# Reading an antibody interface on a hexapeptide-repeat transferase

The starting design was an antibody Fv directed at a transferase hexapeptide (six repeat-containing) protein from Flavobacterium urumqiense. All complexes described here were modeled, and all binding outcomes were predicted from those models rather than measured.

Target sequence: MVLDRLLFIIYGVELMSFSVNVKHLSMTHPGGVLLGGNGIYSEGRVVIMSGVKFGGKSPSDPLYKEKHQIQRVFELGDNVVIGTSSVVLGPITICDNVTIAAMSLVNKSITEPGIYAGIPAKKLSDKITYEWL

Starting design: VH: EVQLQQSGADLVKPGASVKLSCTASGFEYDEYFMHWVKQRPEQGLEWIGRIDMEEGNTKYDPKFQGKATITTDTSSNTAYLQLSSLTSEDTAVYYCASALVPLLGSMRYWGQGTSVTVSS VL: DIQMTQSPASLSASVGETVTITCRASGNIYNYLAWYQQKQGKSPQLLVYSGSILADGVPSRFSGSGSGTQYSLKINSLQPEDFGSYYCQHGRLNSTTFGGGTKLEIK

Co-folded model of the target and the binder:
């Protein structure tokens, strides 16, 4: 559509056919955020910082196709913080009380609360923080 | 096609231990849990615990702490349930069920069940 | 920990009737709830996941609904093959809990 392409050129925002269904979403600085992979779902509180990119690992993966159809490629718990310039590759799920440090690659589901960082992201500590909410 | 094949029925004496197995086939994904579920005769389903088939991490219902031990052999896609210090309360059918981690806790595939009978 | 209270424990209904089975959670479970059917002598089978999404191959006469702490399974136009036991289940990644079950008898 022409309007969608003009918005992309003028504002640098990539508009996708994308569903964000997060009960409490905070995006203080949304610049550079890419909402790919079709569907971020959370019944809780999620903080997405600047430059965060959501995308798919493989479009031919049957699990990705299933999650894409129901717009839930990314299932996030309550109190999930995704730090600046991190990349999240789905389909994945992230449990409650997870903080992803800046510039991290999340390419596997996270089933234990704590602080994660790196490429690929690994658990750094069991600490649970609420400071970004 | 995903299939969960469980070990055969077992008749055991009180105080003994038993080790049940559940082998998964047809999975193309590394991120899945294997759950163990108990069902006593004419009673409901009780969750025992689960194991992450890739990482080996376990979680148990508190009721089964000390009774049940869940392990995995990652090379054969097999999960094991060991029950210790058996009593008549352990007479039940034991199911394994698998859940893909990105699909959360829904148990899409179930084994056929293994009957354990504890007789005095 | 979350406890699940399922009701009724048993239910009798005629073919063609509509029945509703309920589950109440002791705290908010955010639609992380599944429903299973178990026919006598068989393994449980998934009917509904995420509160309301039908599993593949499940007839459309089954429907799940609810939010927060209260969830329901509705069976429209009951068929002879629908008799058996029904269980709700709450769980995410690290714990899971089944409801007590409902035995559905068709008369």
């Amino acid at each position: 559509m022409v309007l969608d392409r003009l918005l992309f050129i003028i504002y640098g925002v990539e508009l996708m056919s994308f569903s964000v269904n997060v009960k409490h979403l905070s995006m203080t600085h949304p610049g550079g955020v890419l909402l790919g992979g079709n569907g971020i779902y959370s019944e809780g509180r999620v903080v997405i910082m600047s430059g965060v990119k959501f995308g798919g690992k493989s479009p031919s993966d049957p699990l990705y196709k299933e999650k894409h159809q129901i717009q839930r490629v990314f299932e996030l718990g309550d109190n999930v913080v995704i730090g600046t310039s991190s990349v999240v590759l789905g389909p994945i799920t992230i449990c409650d009380n997870v903080t992803i440090a800046a510039m991290s690659l999340v390419n596997k589901s996270i089933t234990e609360p704590g602080i994660y960082a790196g490429i690929p992201a690994k658990k750094l500590s069991d600490k649970i923080t609420y400071e970004w909410l | 096609e995903v299939q969960l094949q469980q070990s055969g029925a077992d008749l055991v004496k009180p105080g003994a231990s038993v080790k049940l197995s559940c082998t998964a086939s047809g999975f193309e994904y590394d991120e899945y849990f294997m759950h163990w579920v108990k069902q006593r005769p004419e009673q409901g389903l009780e969750w025992i615990g689960r194991i992450d088939m890739e990482e080996g991490n376990t979680k148990y219902d508190p009721k089964f702490q000390g009774k049940a031990t869940i392990t995995t052999d990652t090379s054969s896609n097999t999960a094991y349930l060991q029950l210790s210090s058996l009593t008549s309360e352990d007479t039940a059918v034991y199911y394994c069920a698998s859940a893909l981690v990105p699909l959360l806790g829904s148990m899409r595939y179930w084994g056929q069940g293994t009957s354990v009978t504890v007789s005095s | 920990d979350i406890q699940m209270t399922q009701s009724p424990a048993s239910l009798s209904a005629s073919v063609g009737e509509t029945v509703t089975i309920t589950c109440r959670a002791s705290g908010n479970i955010y639609n992380y709830l599944a429903w299973y059917q178990q026919k006598q002598g068989k393994s449980p089978q998934l009917l509904v996941y995420s509160g309301s999404i039908l599993a593949d191959g499940v007839p459309s006469r089954f429907s799940g609904s609810g939010s927060g702490t209260q969830y329901s399974l509705k069976i429209n136009s009951l068929q002879p093959e629908d008799f058996g036991s029904y269980y709700c289940q709450h769980g995410r990644l690290n714990s899971t809990t089944f409801g007590g079950g409902t035995k559905l008898e068709i008369k």

HC and LC mark the antibody's heavy and light chains, each numbered sequentially. Residues without either label belong to the target.

The CDR-H3 loop lay against L63, K67, P91, I92 and T93, and HC Y29 also touched L63. Around this patch, salt bridges joined HC R108 to E66, HC E54 and HC E55 to K108, and HC K59 to E112. The light chain reached E43, E66, I70 and the surface around C95.

## The heavy-chain loops

Round 1 tested HC M53P in CDR-H2, where the methionine had no steady contact with the target. Predicted affinity decreased sharply, and the variant could not be placed on the target with confidence. Proline restricts the backbone and lacks an amide hydrogen, so it may have distorted the loop carrying HC E54 and HC E55.

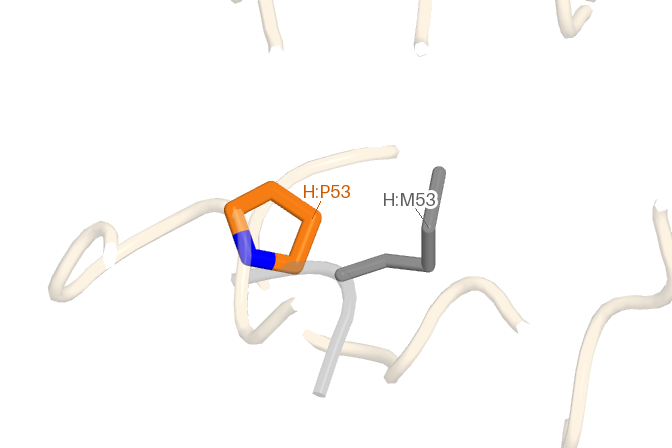
HC M53P, with the old side chain in gray and the new one in orange; target residues, blue in these close-ups, are too distant to appear here. Here and below, any dashes link polar atoms that lie close in one sampled model; the text counts only contacts that most of the models share.

Round 2 combined HC V101N + HC P102F in CDR-H3. The valine grazed T93, S109 and T111, while the proline packed against L63, P91 and I92 and made a backbone hydrogen bond to K67. The pair was strongly disfavored by the calculation, again with no reliable binding mode. The phenyl ring may have been too bulky, or the asparagine too polar, but their effects could not be separated.

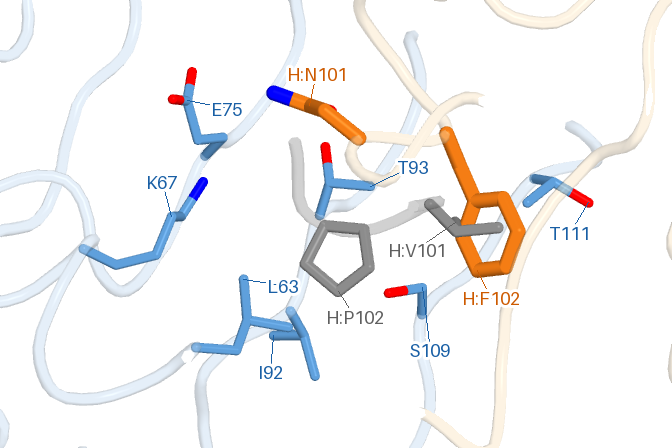
HC V101N + HC P102F laid onto the earlier pose, near target L63, K67, I92 and T93.

Round 3 changed that proline alone, through HC P102S, probing its contacts with L63, P91 and I92. This variant was expected to be a weaker binder. Serine kept the backbone bond to K67 and the contact with P91 but lost L63 and I92. Nearby, HC L100 settled against L63 and HC L103 left K67. A small polar side chain probably covered this hydrophobic patch too poorly.

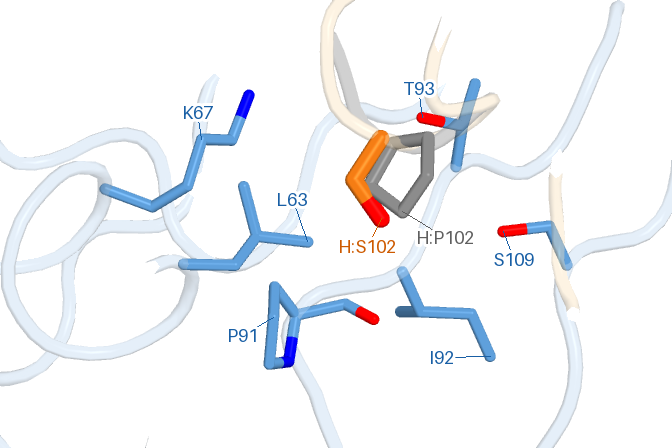
HC P102S with target L63, K67, P91 and I92.

In round 4, HC R108S replaced the CDR-H3 arginine that paired with E66. It ranked far lower than the current lead, still the starting design, and yielded no dependable pose. Serine is short and neutral, so the result suggested that the salt bridge helped anchor the loop, although the arginine might also have supported the loop's shape.

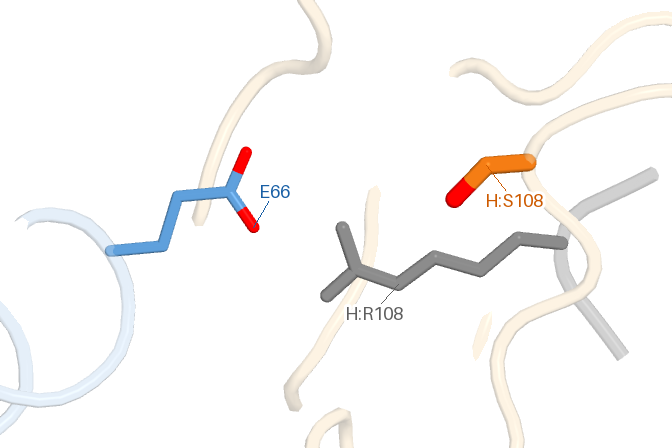
HC R108S beside target E66.

## Around L63 and R72

Round 5 paired HC Y29T + LC S50E. The CDR-H1 tyrosine packed against D61 and L63, hydrogen bonding to D61 and to the L63 backbone, whereas the CDR-L2 serine only brushed R72. Together the mutations were expected to reduce affinity. Threonine made no lasting contact, and the glutamate formed a salt bridge with R72 but also came close to the negative E75. Lost aromatic packing, charge repulsion or both could have outweighed the new bridge.

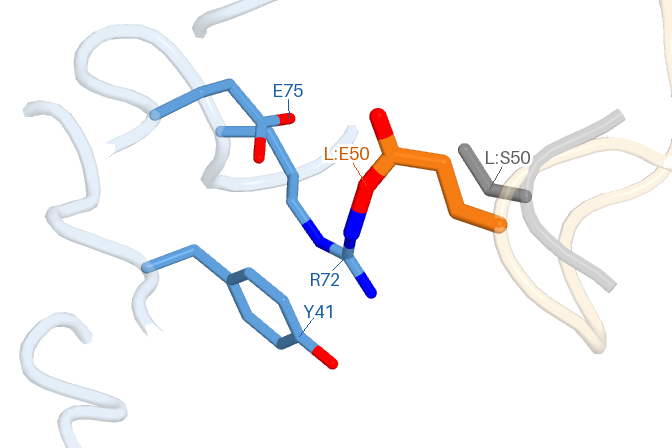
LC S50E among target Y41, R72 and E75.

Round 6 introduced HC L100P + LC N31D, in CDR-H3 and CDR-L1. The leucine made only glancing contact with L63, as did the asparagine with E43. Predicted affinity increased, and this variant became the current lead. Proline still just reached L63, the aspartate lay lightly against R72, and HC L103 lost its packing on K67. These contacts did not explain the gain. A stiffer CDR-H3 or a negative charge near R72 might have helped, but neither mutation was tested alone.

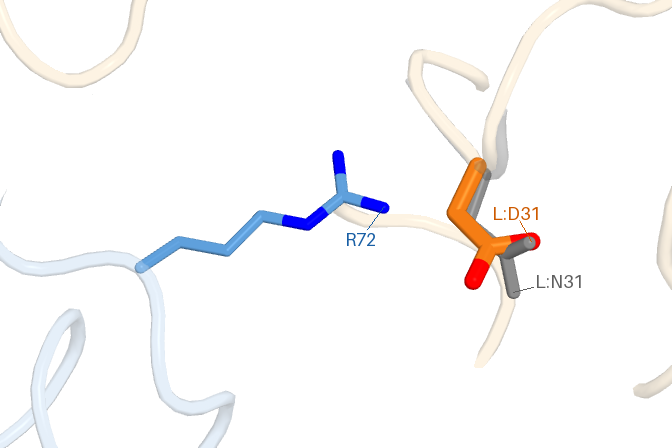
LC N31D near target R72, with the old binder laid onto the new pose.

## The light-chain side, from E66 to C95

Round 7 made LC Y49K at a framework position that, in the current lead, only skimmed E66. The ranking was essentially unchanged, and the tyrosine stayed. Lysine packed against E66 and formed a salt bridge with it. That attraction may have been offset by the cost of desolvating and ordering a flexible charged side chain, especially with HC R108 available to pair with E66.

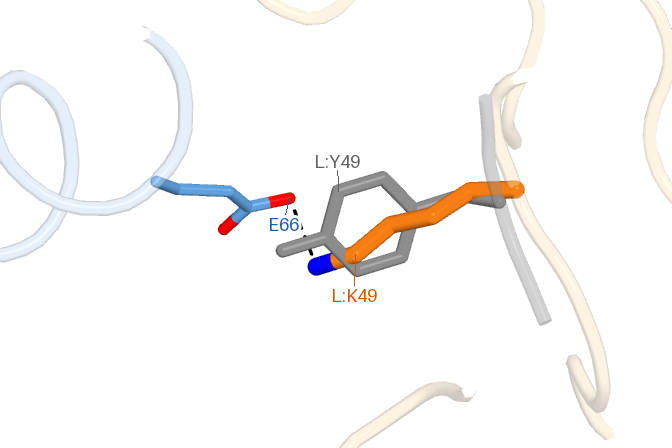
LC Y49K beside target E66.

Round 8 brought together HC F33T + LC L93H. The CDR-H1 phenylalanine had marginal contact with T111, and the CDR-L3 leucine rested on T93 and C95. The calculation strongly disfavored the combination. Histidine retained the leucine's contacts, while threonine lost touch with the target. Elsewhere, HC Y29 lost its bond to the L63 backbone, HC N57 left E112, LC R92 switched from E43 to D96, and HC E31 gained packing on K108. These scattered shifts did not clearly account for so large a drop, though both mutations made a nonpolar site more polar.

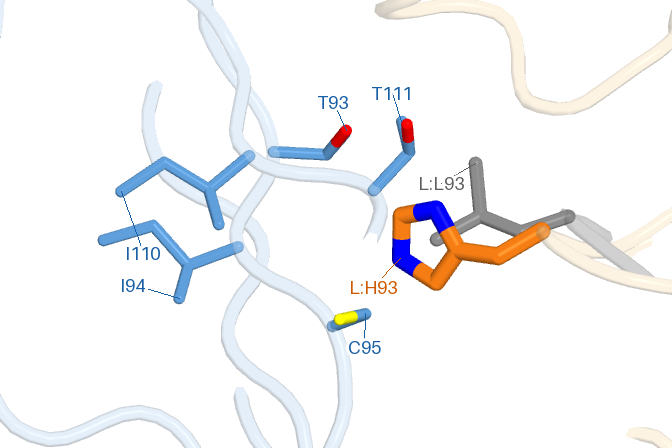
LC L93H with target T93, C95 and T111.

Round 9 tried LC Y32R in CDR-L1, where the tyrosine packed against Y41 and E75 and hydrogen bonded to E75. The variant ranked lower. Arginine made a salt bridge with E75 but did not reproduce the ring's packing, and HC Y29 again lost its bond to L63 as HC E31 met K108. In this setting, the charge pair apparently could not replace a residue that supplied both a flat surface and a hydrogen bond.

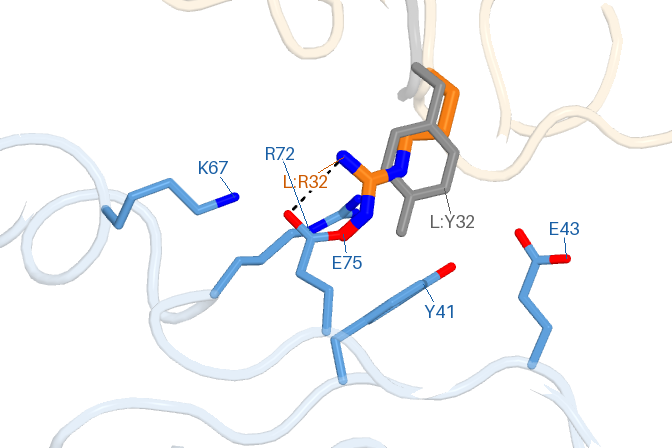
LC Y32R among target Y41, E43, R72 and E75.

Round 10 replaced the same tyrosine, with its contacts to Y41 and E75, through LC Y32L. This was expected to be a much weaker binder than the current lead. Leucine merely grazed R72, with only a new contact between LC L93 and T111 in return. Since arginine had fared less badly, a polar partner for E75 seemed to matter more here than hydrophobicity alone.

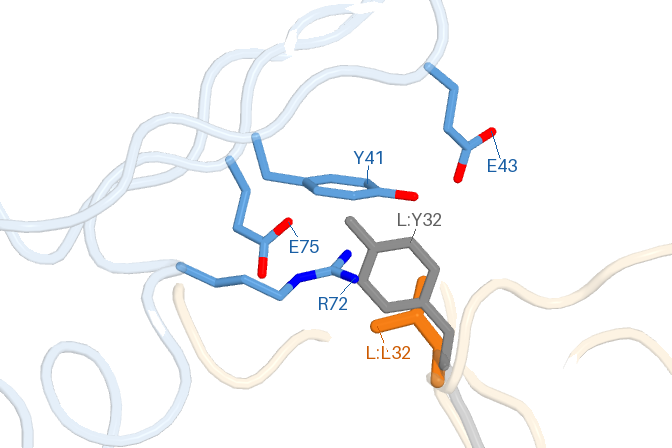
LC Y32L among target Y41, E43, R72 and E75.

## CDR-H3 and the surrounding contacts

Round 11 tested HC P102V + LC I53V. The proline still sat on L63, P91 and I92, and the CDR-L2 isoleucine packed against I70. The calculation favored the pair, which was carried into the current lead. HC V102 preserved the proline's contacts, including the backbone bond, and added packing on K67, while LC V53 only lightly touched Q69 and I70. HC E31 gained contact with K108, although HC Y29 lost its bond to L63 and LC L93 left T93. A compact, branched side chain plausibly filled the patch better than proline or serine, but the gain could not be assigned to either mutation.

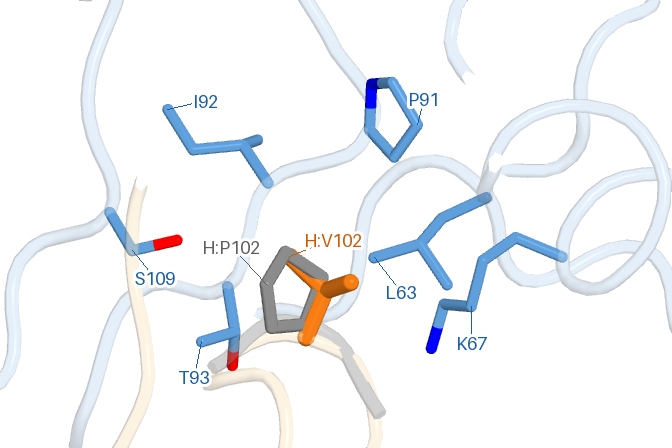
HC P102V with target L63, K67, P91 and I92.

Round 12 placed HC L104P in CDR-H3, replacing a leucine that packed against T93. The mutation was expected to enhance affinity and joined the current lead. Proline itself had no persistent target contact. HC L103 moved from L63 to K67, however, and LC L93 regained T93. The benefit was therefore probably indirect, with proline holding the loop in a shape that suited its neighbors.

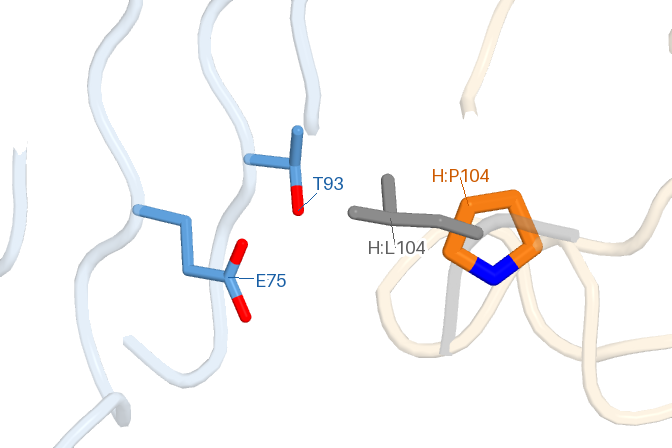
HC L104P near target E75 and T93.

Round 13 combined HC E31M + HC R108S. The CDR-H1 glutamate packed against K108 and S109 and hydrogen bonded to the side chain and backbone of S109, while the arginine still paired with E66. Predicted affinity fell, so neither was kept. Methionine retained only packing on S109, serine made no steady contact, and LC Y49 lost a hydrogen bond to E66. New contacts from HC F33 and HC D52 to T111, and from HC V101 to T93, evidently did not compensate. The loss agreed with round 4, though the methionine's share remained unknown.

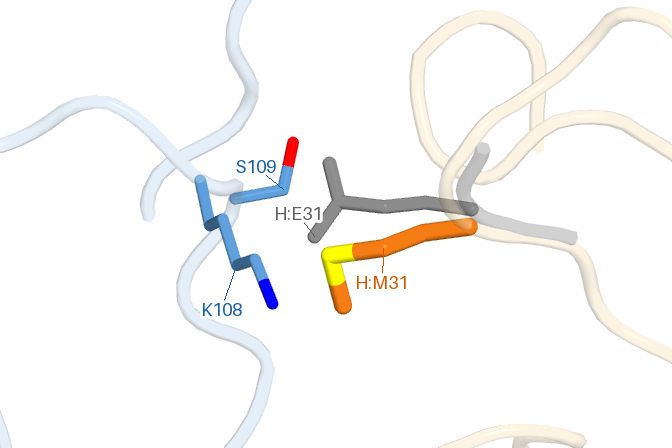
HC E31M beside target K108 and S109.

## CDR-L1 at E75

Round 14 applied LC Y32R to the current lead, whose tyrosine packed against and hydrogen bonded to E75 but no longer packed on Y41. This time the variant ranked about level, and the tyrosine was retained. Arginine formed salt bridges with E43 and E75 while approaching the positive R72. With less ring packing to lose and another acid in reach, the exchange may have balanced out, a reminder that a mutation's effect can depend on its background.

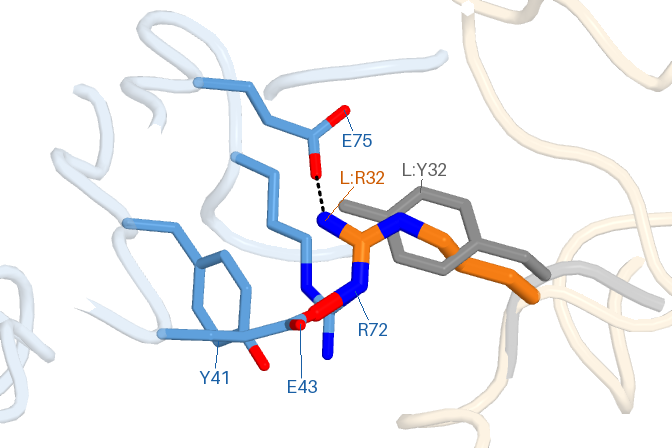
LC Y32R with target Y41, E43, R72 and E75.

## What the predictions favor

The best design came from round 12 and carried HC L100P + HC P102V + HC L104P + LC N31D + LC I53V. It ranked far higher than the start, with a confidently modeled interface.

Final design: VH: EVQLQQSGADLVKPGASVKLSCTASGFEYDEYFMHWVKQRPEQGLEWIGRIDMEEGNTKYDPKFQGKATITTDTSSNTAYLQLSSLTSEDTAVYYCASAPVVLPGSMRYWGQGTSVTVSS VL: DIQMTQSPASLSASVGETVTITCRASGNIYDYLAWYQQKQGKSPQLLVYSGSVLADGVPSRFSGSGSGTQYSLKINSLQPEDFGSYYCQHGRLNSTTFGGGTKLEIK

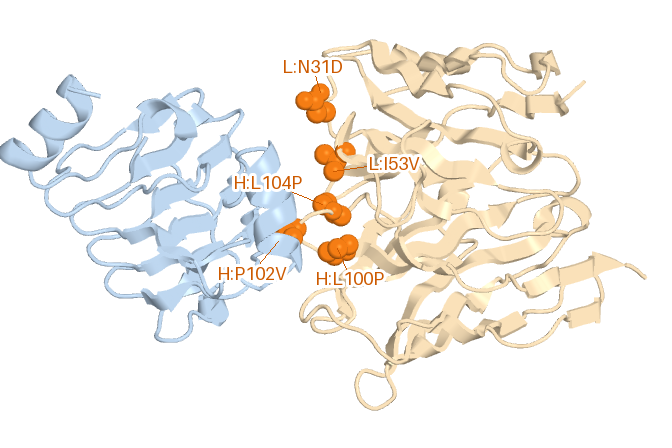
The whole final complex, with the target in pale blue, the binder in pale orange and side chains that differ from the start as orange spheres.

The predictions favored a compact nonpolar side chain at HC 102, covering L63, K67, P91 and I92 while its backbone bonded to K67. Prolines at HC 100 and HC 104 accompanied it in the best design, though only the latter was tested alone. Around that center, the calculations favored arginine at HC 108 for E66 and a polar partner for E75 at LC 32, where tyrosine was never bettered. The best design also kept HC Y29 on L63, HC E31 on S109, HC E54 paired with K108 and LC L93 on T93 and C95, although their individual contributions were not isolated.

The predictions argued against proline at HC 53, serine at HC 102 or HC 108, and leucine at LC 32. They also gave no reason to add salt bridges for their own sake, particularly where R72 and E75 put opposite charges side by side.